# An antibody Fv against a putative hypoxanthine phosphoribosyltransferase

The starting design is an antibody Fv that sits across strands and neighbouring loops of its target, a putative hypoxanthine phosphoribosyltransferase from Methanosarcinales. All structures and binding outcomes here come from computation, not experiment.

Target sequence: MRQESLVTKYDYDFENDSIFFYGSNKKYRSSIDLDGIILDIGEDDQIMAIEILDASNRFNLAKEDLRNIKYFEARIEVSEENIRLTMKMSVNKRNKLVDKGLDALGLNSINLPISTQGIELNC

Starting design: VH: QVQLVQSGAEVKKPGASVKVSCKASGYTFTNNAINWMRQAPGQGLEWMGWIRVANGYETYADKFQGRVTFTLDTSISTAYMELSRLRSDDTAVYYCARGPGHSSLYLEYWGQGTLVTVSS VL: DVVMTQSPLSLPVTLGQPASISCRSSQSLLQSSGKNYLHWYLQKPGQSPQLLIYLGSNRASGVPDRFSGSGSGTDFTLKISRVEAEDVGVYYCMQSLQGRPTFGQGTKLEIK

Folding the sequences together gives this model.
């Protein structure tokens, strides 16, 4: 796992059930929507933020659990045609860590260079 | 209750600048983006851009690139839109709006609009 | 830019009758999730726009069930099953692909 501090914060919007991982100092270029997981791309073609819509359903957690995220990591694999996102997340639920994973696949709609990127956040 | 309250109407001369404010209440200001639209008299809606309040990331429609600037004062939950080098065809009602999350795929809450009139 | 084309641009309707507004996009708005990034707004006379339908077919809070959205990909329809006087105004479709929304030209609904 590559440790890279591209994001430094998160917030969970309880009403709208979305998680936003952010805090990069990069300049915004564009967004890519991977089926309700939105990647913000900086001018250096690196991921600068991730927003996960419908998060409690996607991770099969209660919305309350998403207020207690302890760890998040994402691996972004860019190919000529596709972007593959693999995520892991740990929440503190009743004093126990619960681990969840989520995958997403979408088109490389803005022609990002072939690469592999890693994001990690410890809360 | 979510509200976006905009500054009052303005009359400007060509070549001047205008700065419209949008004060948010009823939610955590940093949780959402603020979008800006305008509507010339008798015309349709036109998207000008957005700013993500959490990190200050801004995007402008190509038509306004170089003339519009979005800024924030988070201490008073207020977003600003400044349009420079005004022309008579910038006469319009300007709206701020927000949608869910930071991506605002759709716009749930709109300000009341601010009429900007540009005339010599 | 994704071009949104509405028809008709003017729609006179008799009270109590149905109305239908078409919106066509220059690109598919259908996401792999099955959601369409197409939304509908109503701007009543003298008011700000208000959200009616989001993500193709979902009614916003407080919107009567006589409003429905349908369609997928590039062709979308807003229907009003029985037009009421309060439905007068201009209807806009909006797409939201890639964080760069664009609006249709608007359809002015009037009671004749």
């Amino acid at each position: 796992m590559r440790q890279e501090s591209l994001v430094t914060k998160y917030d969970y919007d309880f009403e709208n059930d979305s998680i936003f991982f952010y805090g990069s100092n990069k300049k915004y270029r564009s967004s890519i929507d991977l089926d309700g997981i939105i990647l913000d791309i900086g001018e250096d073609d690196q991921i600068m933020a991730i927003e996960i819509l419908d998060a409690s359903n996607r991770f099969n957690l209660a919305k309350e659990d998403l207020r207690n995220i302890k760890y998040f990591e994402a691996r972004i694999e860019v190919s000529e045609e596709n972007i593959r996102l693999t995520m892991k997340m740990s929440v503190n639920k009743r004093n126990k860590l619960v681990d969840k994973g989520l995958d997403a696949l979408g088109l490389n709609s803005i022609n990002l260079p072939i690469s592999t990127q890693g994001i990690e956040l410890n809360c | 209750q979510v509200q976006l309250v905009q500054s009052g109407a303005e009359v400007k001369k060509p070549g001047a600048s205008v700065k419209v404010s949008c004060k948010a209440s009823g939610y955590t200001f940093t949780n959402n983006a603020i979008n800006w639209m305008r509507q010339a008299p008798g015309q349709g809606l036109e998207w000008m851009g957005w700013i993500r309040v959490a990190n200050g990331y801004e995007t402008y429609a190509d038509k306004f690139q170089g003339r519009v600037t979005f800024t924030l004062d988070t201490s008073i939950s207020t977003a600003y839109m400044e349009l420079s080098r005004l022309r008579s065809d910038d006469t319009a009602v300007y709206y701020c709006a927000r949608g869910p999350g930071h991506s605002s795929l759709y716009l749930e809450y709109w300000g009341q609009g601010t009429l900007v009139t540009v005339s010599s | 830019d994704v071009v949104m084309t509405q028809s008709p641009l003017s729609l006179p309707v008799t009270l109590g009758q149905p109305a239908s507004i078409s919106c066509r996009s220059s690109q598919s708005l259908l996401q792999s999730s099955g959601k369409n990034y197409l939304h509908w707004y109503l701007q009543k006379p003298g008011q700000s726009p208000q959200l009616l339908i989001y993500l193709g077919s979902n009614r916003a809070s407080g919107v009567p069930d006589r409003f429905s959205g349908s369609g997928s990909g590039t062709d979308f329809t807003l229907k009003i099953s029985r037009v009421e006087a309060e439905d007068v105004g201009v209807y806009y479709c909006m797409q939201s692909l890639q964080g760069r929304p664009t609006f249709g030209q608007g359809t002015k609904l009037e009671i004749k």

Binder residues carry H: for the heavy chain or L: for the light chain, and target residues have no prefix. Numbering is sequential along each chain.

CDR-H2 rests against F20, Y22, Y28 and M48, with a salt bridge to D40. CDR-H3 hydrogen-bonds to D11 and E51, and CDR-L1 to D33 and D35.

## Around the acidic residues

What follows from H:H102→T + L:Y37→H, when the original histidine lies against F20 and hydrogen-bonds to D11 and E51, and the tyrosine bonds to D33?

The variant ranks far lower than the start, which remains the working design. No reliable pose emerges. The shorter side chains may miss their partners, but neither mutation can be blamed alone.

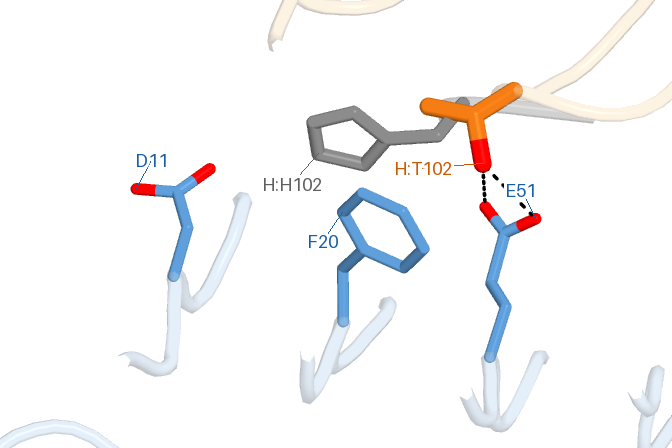
H:H102→T, with the old side chain gray, the new one orange, and target residues D11, F20 and E51 blue. Dashes in these pictures mark polar contacts in a single prediction; the discussion ignores those that don't recur across predictions.

How does H:R52→V fare, replacing an arginine that forms a salt bridge with D40?

Computed binding goes down sharply, and the Fv cannot be placed with confidence. Valine is short and uncharged, so it probably leaves D40 without a compensating charge.

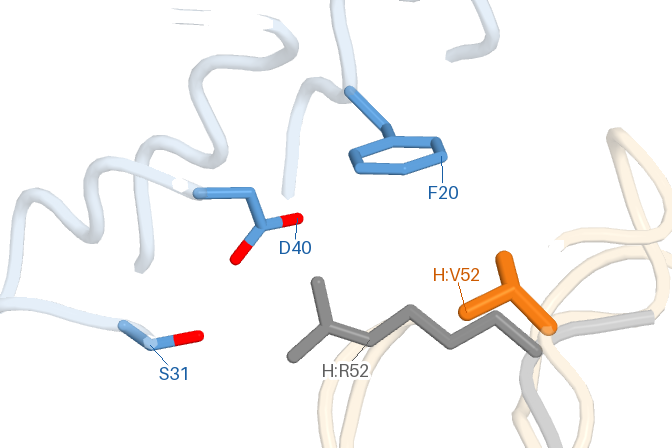
H:R52→V beside target F20, S31 and D40.

What about H:H102→F, at the histidine that touches F20 and bonds to D11 and E51?

This step ranks far higher and becomes the working design. Phenylalanine gives up the D11 hydrogen bond, keeps the backbone bond to E51, and lies against D11, D13, S18, F20 and E51. Despite the surrounding acids, the spot beside F20 seems to suit a nonpolar side chain.

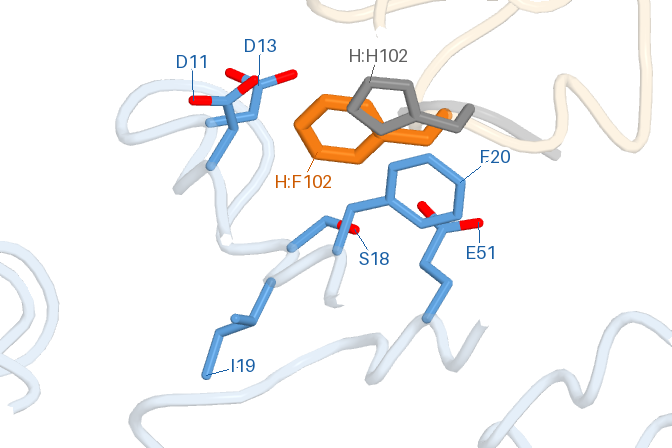
H:H102→F among target D11, D13, S18, F20 and E51.

## The aromatic patch and nearby loops

H:N55 rests against Y22, so what does H:N55→W do?

Computed binding goes up by a large margin, and the mutation is carried forward. Tryptophan spreads over K9, Y22, G23 and S24 and bonds to the S24 backbone, while H:Y57 shifts its hydrogen bond from S24 to D40. Either the local fit or that rearrangement could account for the gain.

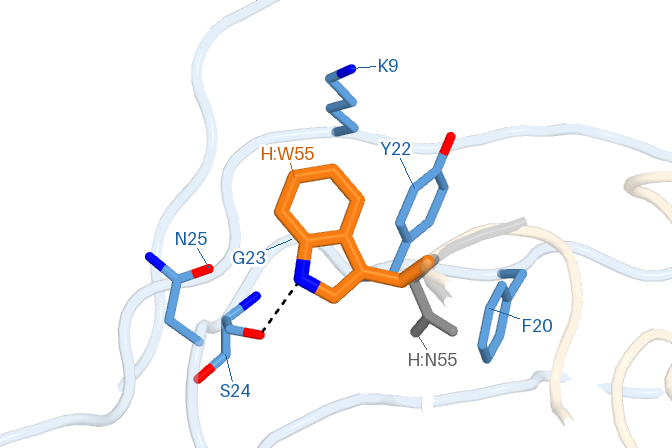
H:N55→W near target K9, Y22, G23 and S24.

How does H:W55→H compare, with a smaller ring replacing the one that covers K9, Y22, G23 and S24?

It ranks far lower. Histidine still touches Y22 and G23 and bonds to the S24 backbone, but no longer reaches K9. Its polar ring may fit poorly here, though the contacts do not establish size as the cause.

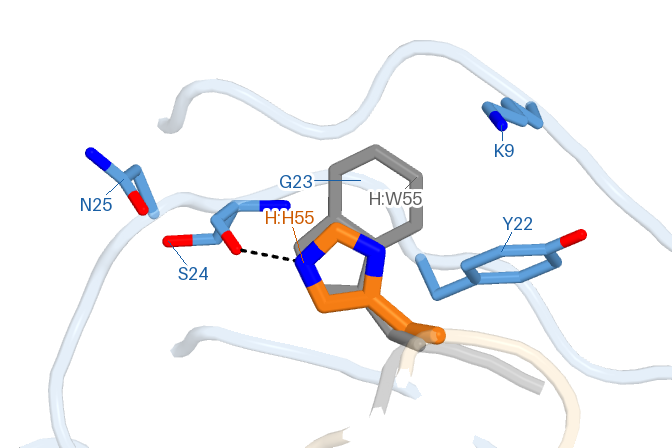
H:W55→H with target K9, Y22, G23 and S24.

What comes of H:Y57→L + L:S33→R, where the tyrosine touches F20, Y28 and M48 and bonds to D40, and the serine bonds to D35?

Computed binding goes down. Leucine retains only Y28 and M48, while arginine forms a salt bridge with D35. Losing the tyrosine's ring and hydroxyl may outweigh the new charge pair, but the effects are not separated.

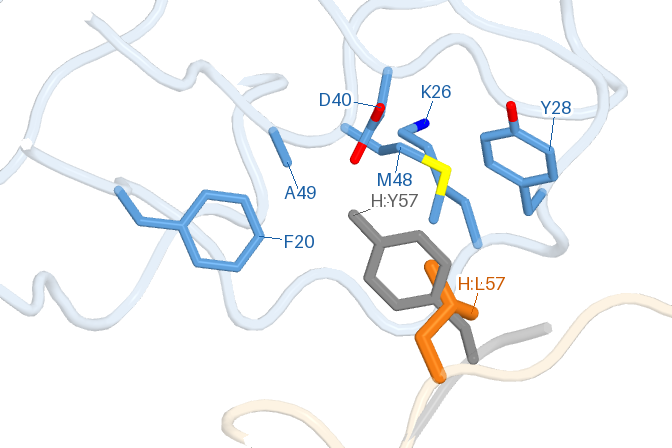
H:Y57→L amid target F20, Y28, D40 and M48.

H:N32 has no steady contact with the target, so does H:N32→H matter?

The variant ranks lower. Histidine only grazes D13 and N16, which does not explain the drop.

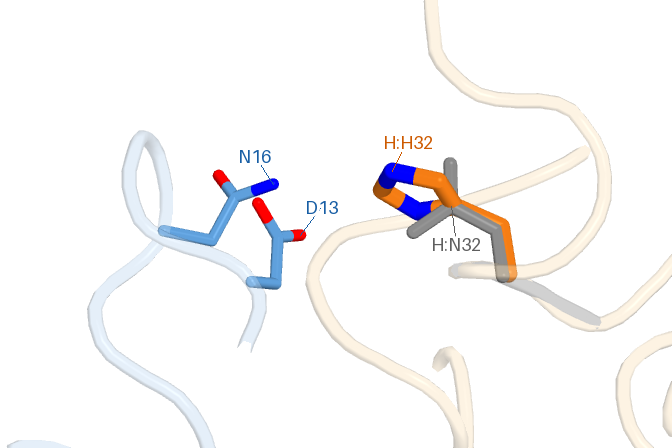
H:N32→H next to target D13 and N16.

What happens when H:W55→Q puts a flexible amide in place of the ring over K9, Y22, G23 and S24?

The ranking is about level, and tryptophan stays. Glutamine touches Y22 and G23 and bonds to the backbones of G23 and S24. Hydrogen bonding may make up for its smaller surface.

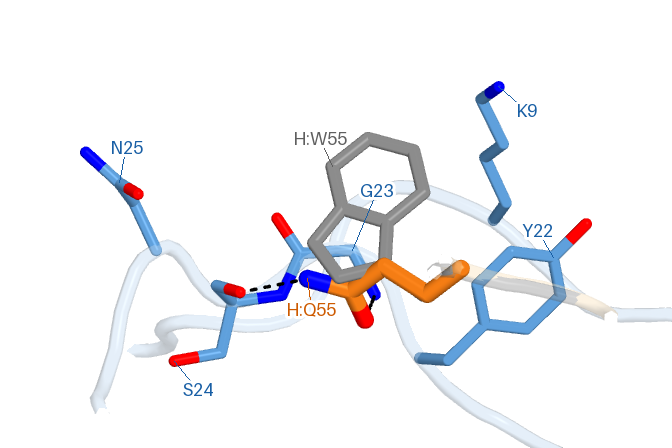
H:W55→Q alongside target Y22, G23 and S24.

Where does H:W55→H + L:S33→K land, changing both that tryptophan on Y22 and its neighbours and the serine bonded to D35?

Computed binding goes down steeply. Histidine touches Y22 and G23 without bonding to S24, and lysine meets D35 without a salt bridge. Since histidine alone also causes a large drop, lysine need not be responsible.

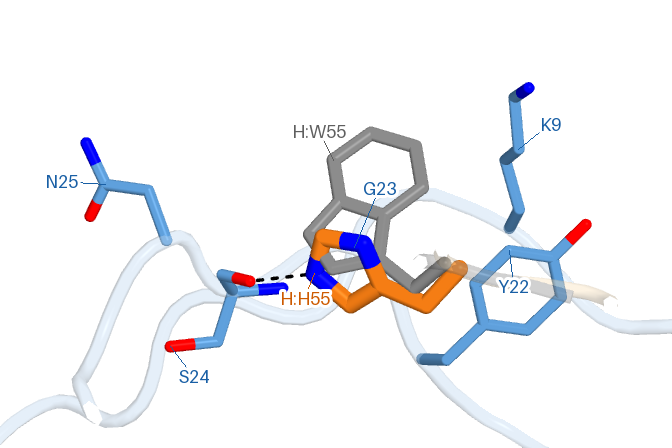
H:W55→H near target K9, Y22, G23 and S24.

## CDR-L3 and the heavy-chain contacts

What is the effect of H:F102→H + L:Q98→L, with the phenylalanine lying among D11, D13, S18, F20 and E51 and the glutamine against I110?

The pair ranks lower. Histidine bonds to D11 and E51 but loses D13 and S18. Leucine keeps I110, and its backbone bonds to Y28 and S31. The earlier comparison at H:102 makes histidine the likely cause, perhaps because its hydrogen bonds do not repay the cost of shedding water.

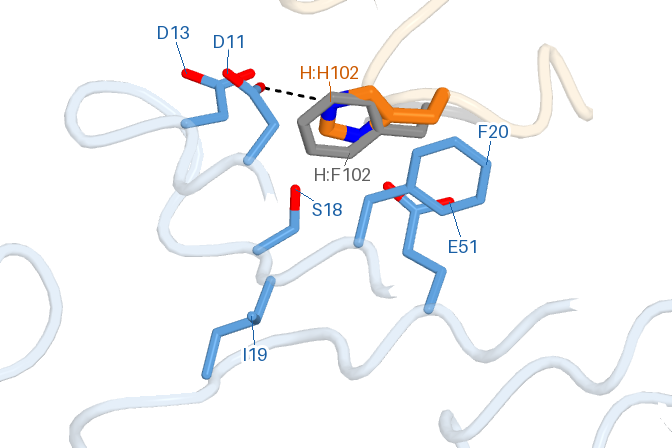
H:F102→H among target D11, D13, S18, F20 and E51.

And H:W55→A + L:L97→V, which trims the tryptophan covering K9, Y22, G23 and S24 along with a leucine that has no steady target contact?

Computed binding goes up, and both mutations enter the working design. Alanine tucks against F20 and Y22, while valine likewise makes no lasting contact. A methyl group may fit these rings neatly, or valine may help indirectly by shaping CDR-L3. Neither is tested alone.

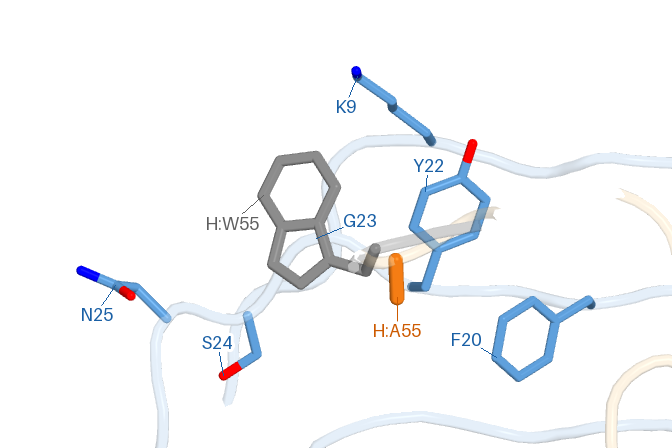
H:W55→A beside target K9, F20, Y22 and S24.

What does removing hydroxyls through H:S103→G + L:Y37→F do, given that the serine bonds to E51 and the tyrosine to D33?

The result ranks lower. Glycine keeps the backbone bond to E51 and phenylalanine still touches D33, but the side-chain bonds vanish, and H:L105 leaves I38. At least one hydroxyl probably matters as a donor to its acid, although glycine could also loosen the loop.

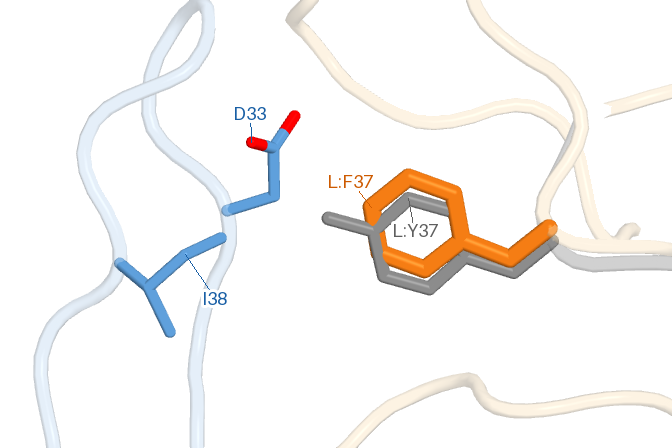
L:Y37→F with target D33 and I38.

How does H:F102→R play out, bringing a positive charge where phenylalanine meets D11, D13, S18, F20 and E51?

Computed binding goes down. Arginine forms salt bridges with D11 and D13, still touches F20 and keeps the backbone bond to E51. Partly burying a charge beside F20 may cost more than those bridges return.

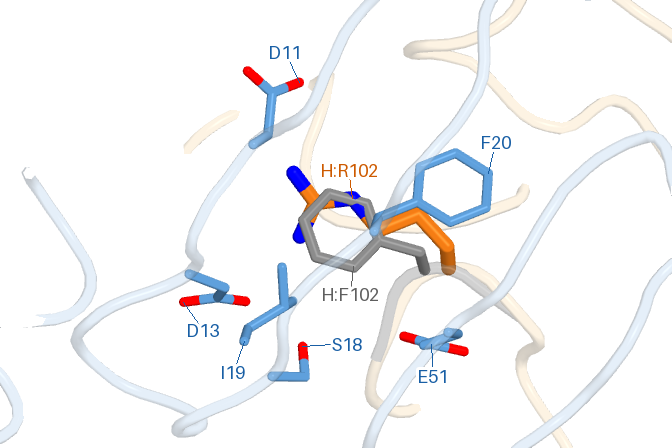
H:F102→R amid target D11, D13, F20 and E51.

L:G99 only brushes Y28 and S31, so what does L:G99→Q change?

Computed binding stays about the same, and the mutation is not kept. Glutamine reaches S31 and I38, and CDR-L1 gains bonds to D35, but H:L105 loses I38 and L:Q98 loses its bond to Y28. These shifts may cancel out.

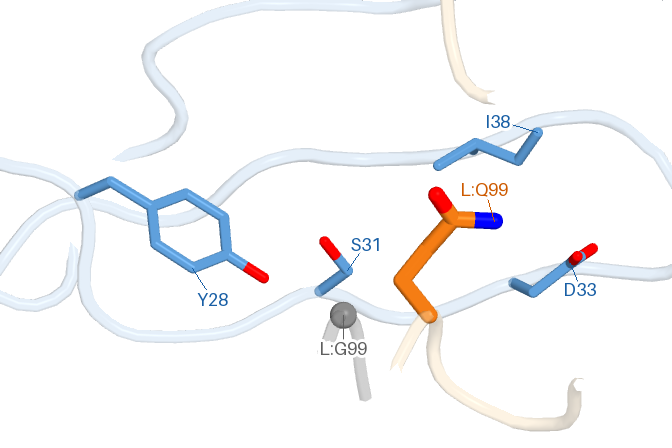
L:G99→Q near target Y28, S31 and I38.

What results from H:F102→A + L:Q98→Y, when the phenylalanine spans F20 and its polar neighbours, and the glutamine touches I110 with backbone bonds to Y28, S30 and S31?

It ranks roughly even, leaving the working design unchanged. Alanine keeps F20 and the backbone bond to E51, and tyrosine repeats the glutamine's contacts. A small nonpolar residue may suffice at H:102, unless tyrosine is masking a loss.

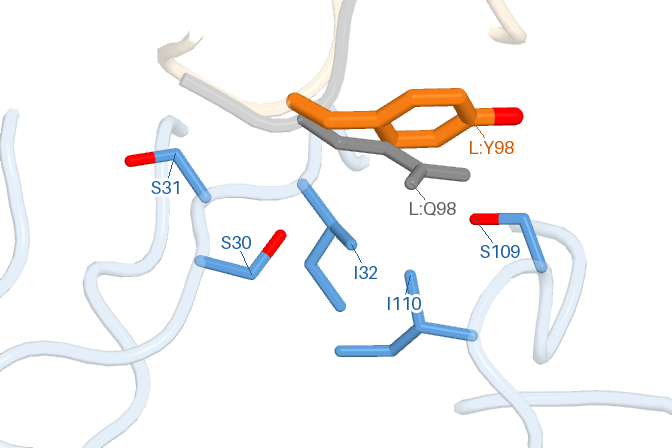
L:Q98→Y beside target S30, S31 and I110.

How does the design respond to H:Y57→D, at a tyrosine that lies against Y28 and M48 and bonds to D40?

This step ranks lower. Aspartate makes only glancing contact with M48. It lacks the ring to cover Y28, and D40 probably repels its negative charge.

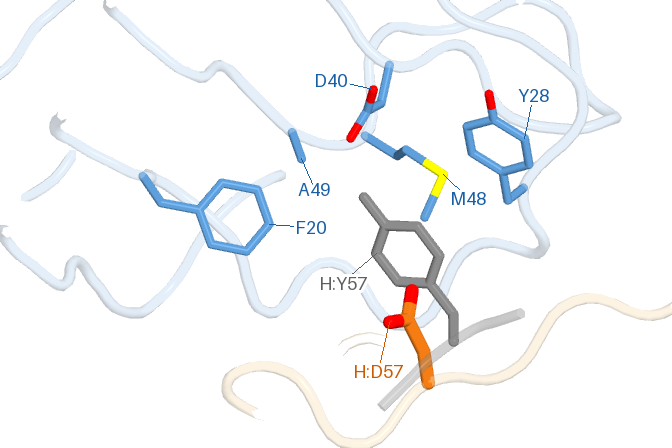
H:Y57→D with target Y28, D40 and M48.

## The interface as a whole

The best design differs from the start by H:N55→A + H:H102→F + L:L97→V. It ranks far higher than the start, and its interface is predicted with confidence.

Its sequence: VH: QVQLVQSGAEVKKPGASVKVSCKASGYTFTNNAINWMRQAPGQGLEWMGWIRVAAGYETYADKFQGRVTFTLDTSISTAYMELSRLRSDDTAVYYCARGPGFSSLYLEYWGQGTLVTVSS VL: DVVMTQSPLSLPVTLGQPASISCRSSQSLLQSSGKNYLHWYLQKPGQSPQLLIYLGSNRASGVPDRFSGSGSGTDFTLKISRVEAEDVGVYYCMQSVQGRPTFGQGTKLEIK

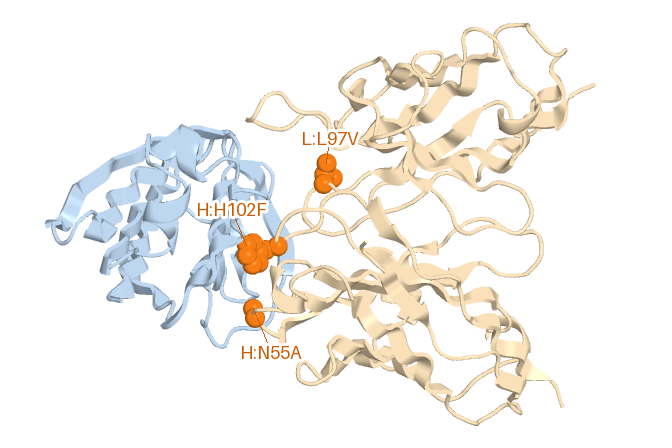
The final complex, with the target pale blue, the binder pale orange and the side chains that differ from the start as orange spheres.

The predictions favor nonpolar side chains beside F20. At H:102, phenylalanine is best supported, outranking histidine and arginine despite the nearby acids, while alanine holds level in a paired step. At H:55, size is a poor guide: alanine together with L:V97 leads, tryptophan and glutamine follow, and asparagine and histidine trail far behind.

Around D40, they favor a positive arginine at H:52 and a tyrosine at H:57, whose ring covers Y28 and M48 while its hydroxyl reaches the acid. They also favor keeping the hydroxyls of H:S103 and L:Y37 for E51 and D33, though that evidence comes from paired mutations.

For predicted binding, the things to avoid are histidine at H:32 or H:55, an acid at H:57, loss of the D40 salt bridge, and adding positive charge merely because an acid is close.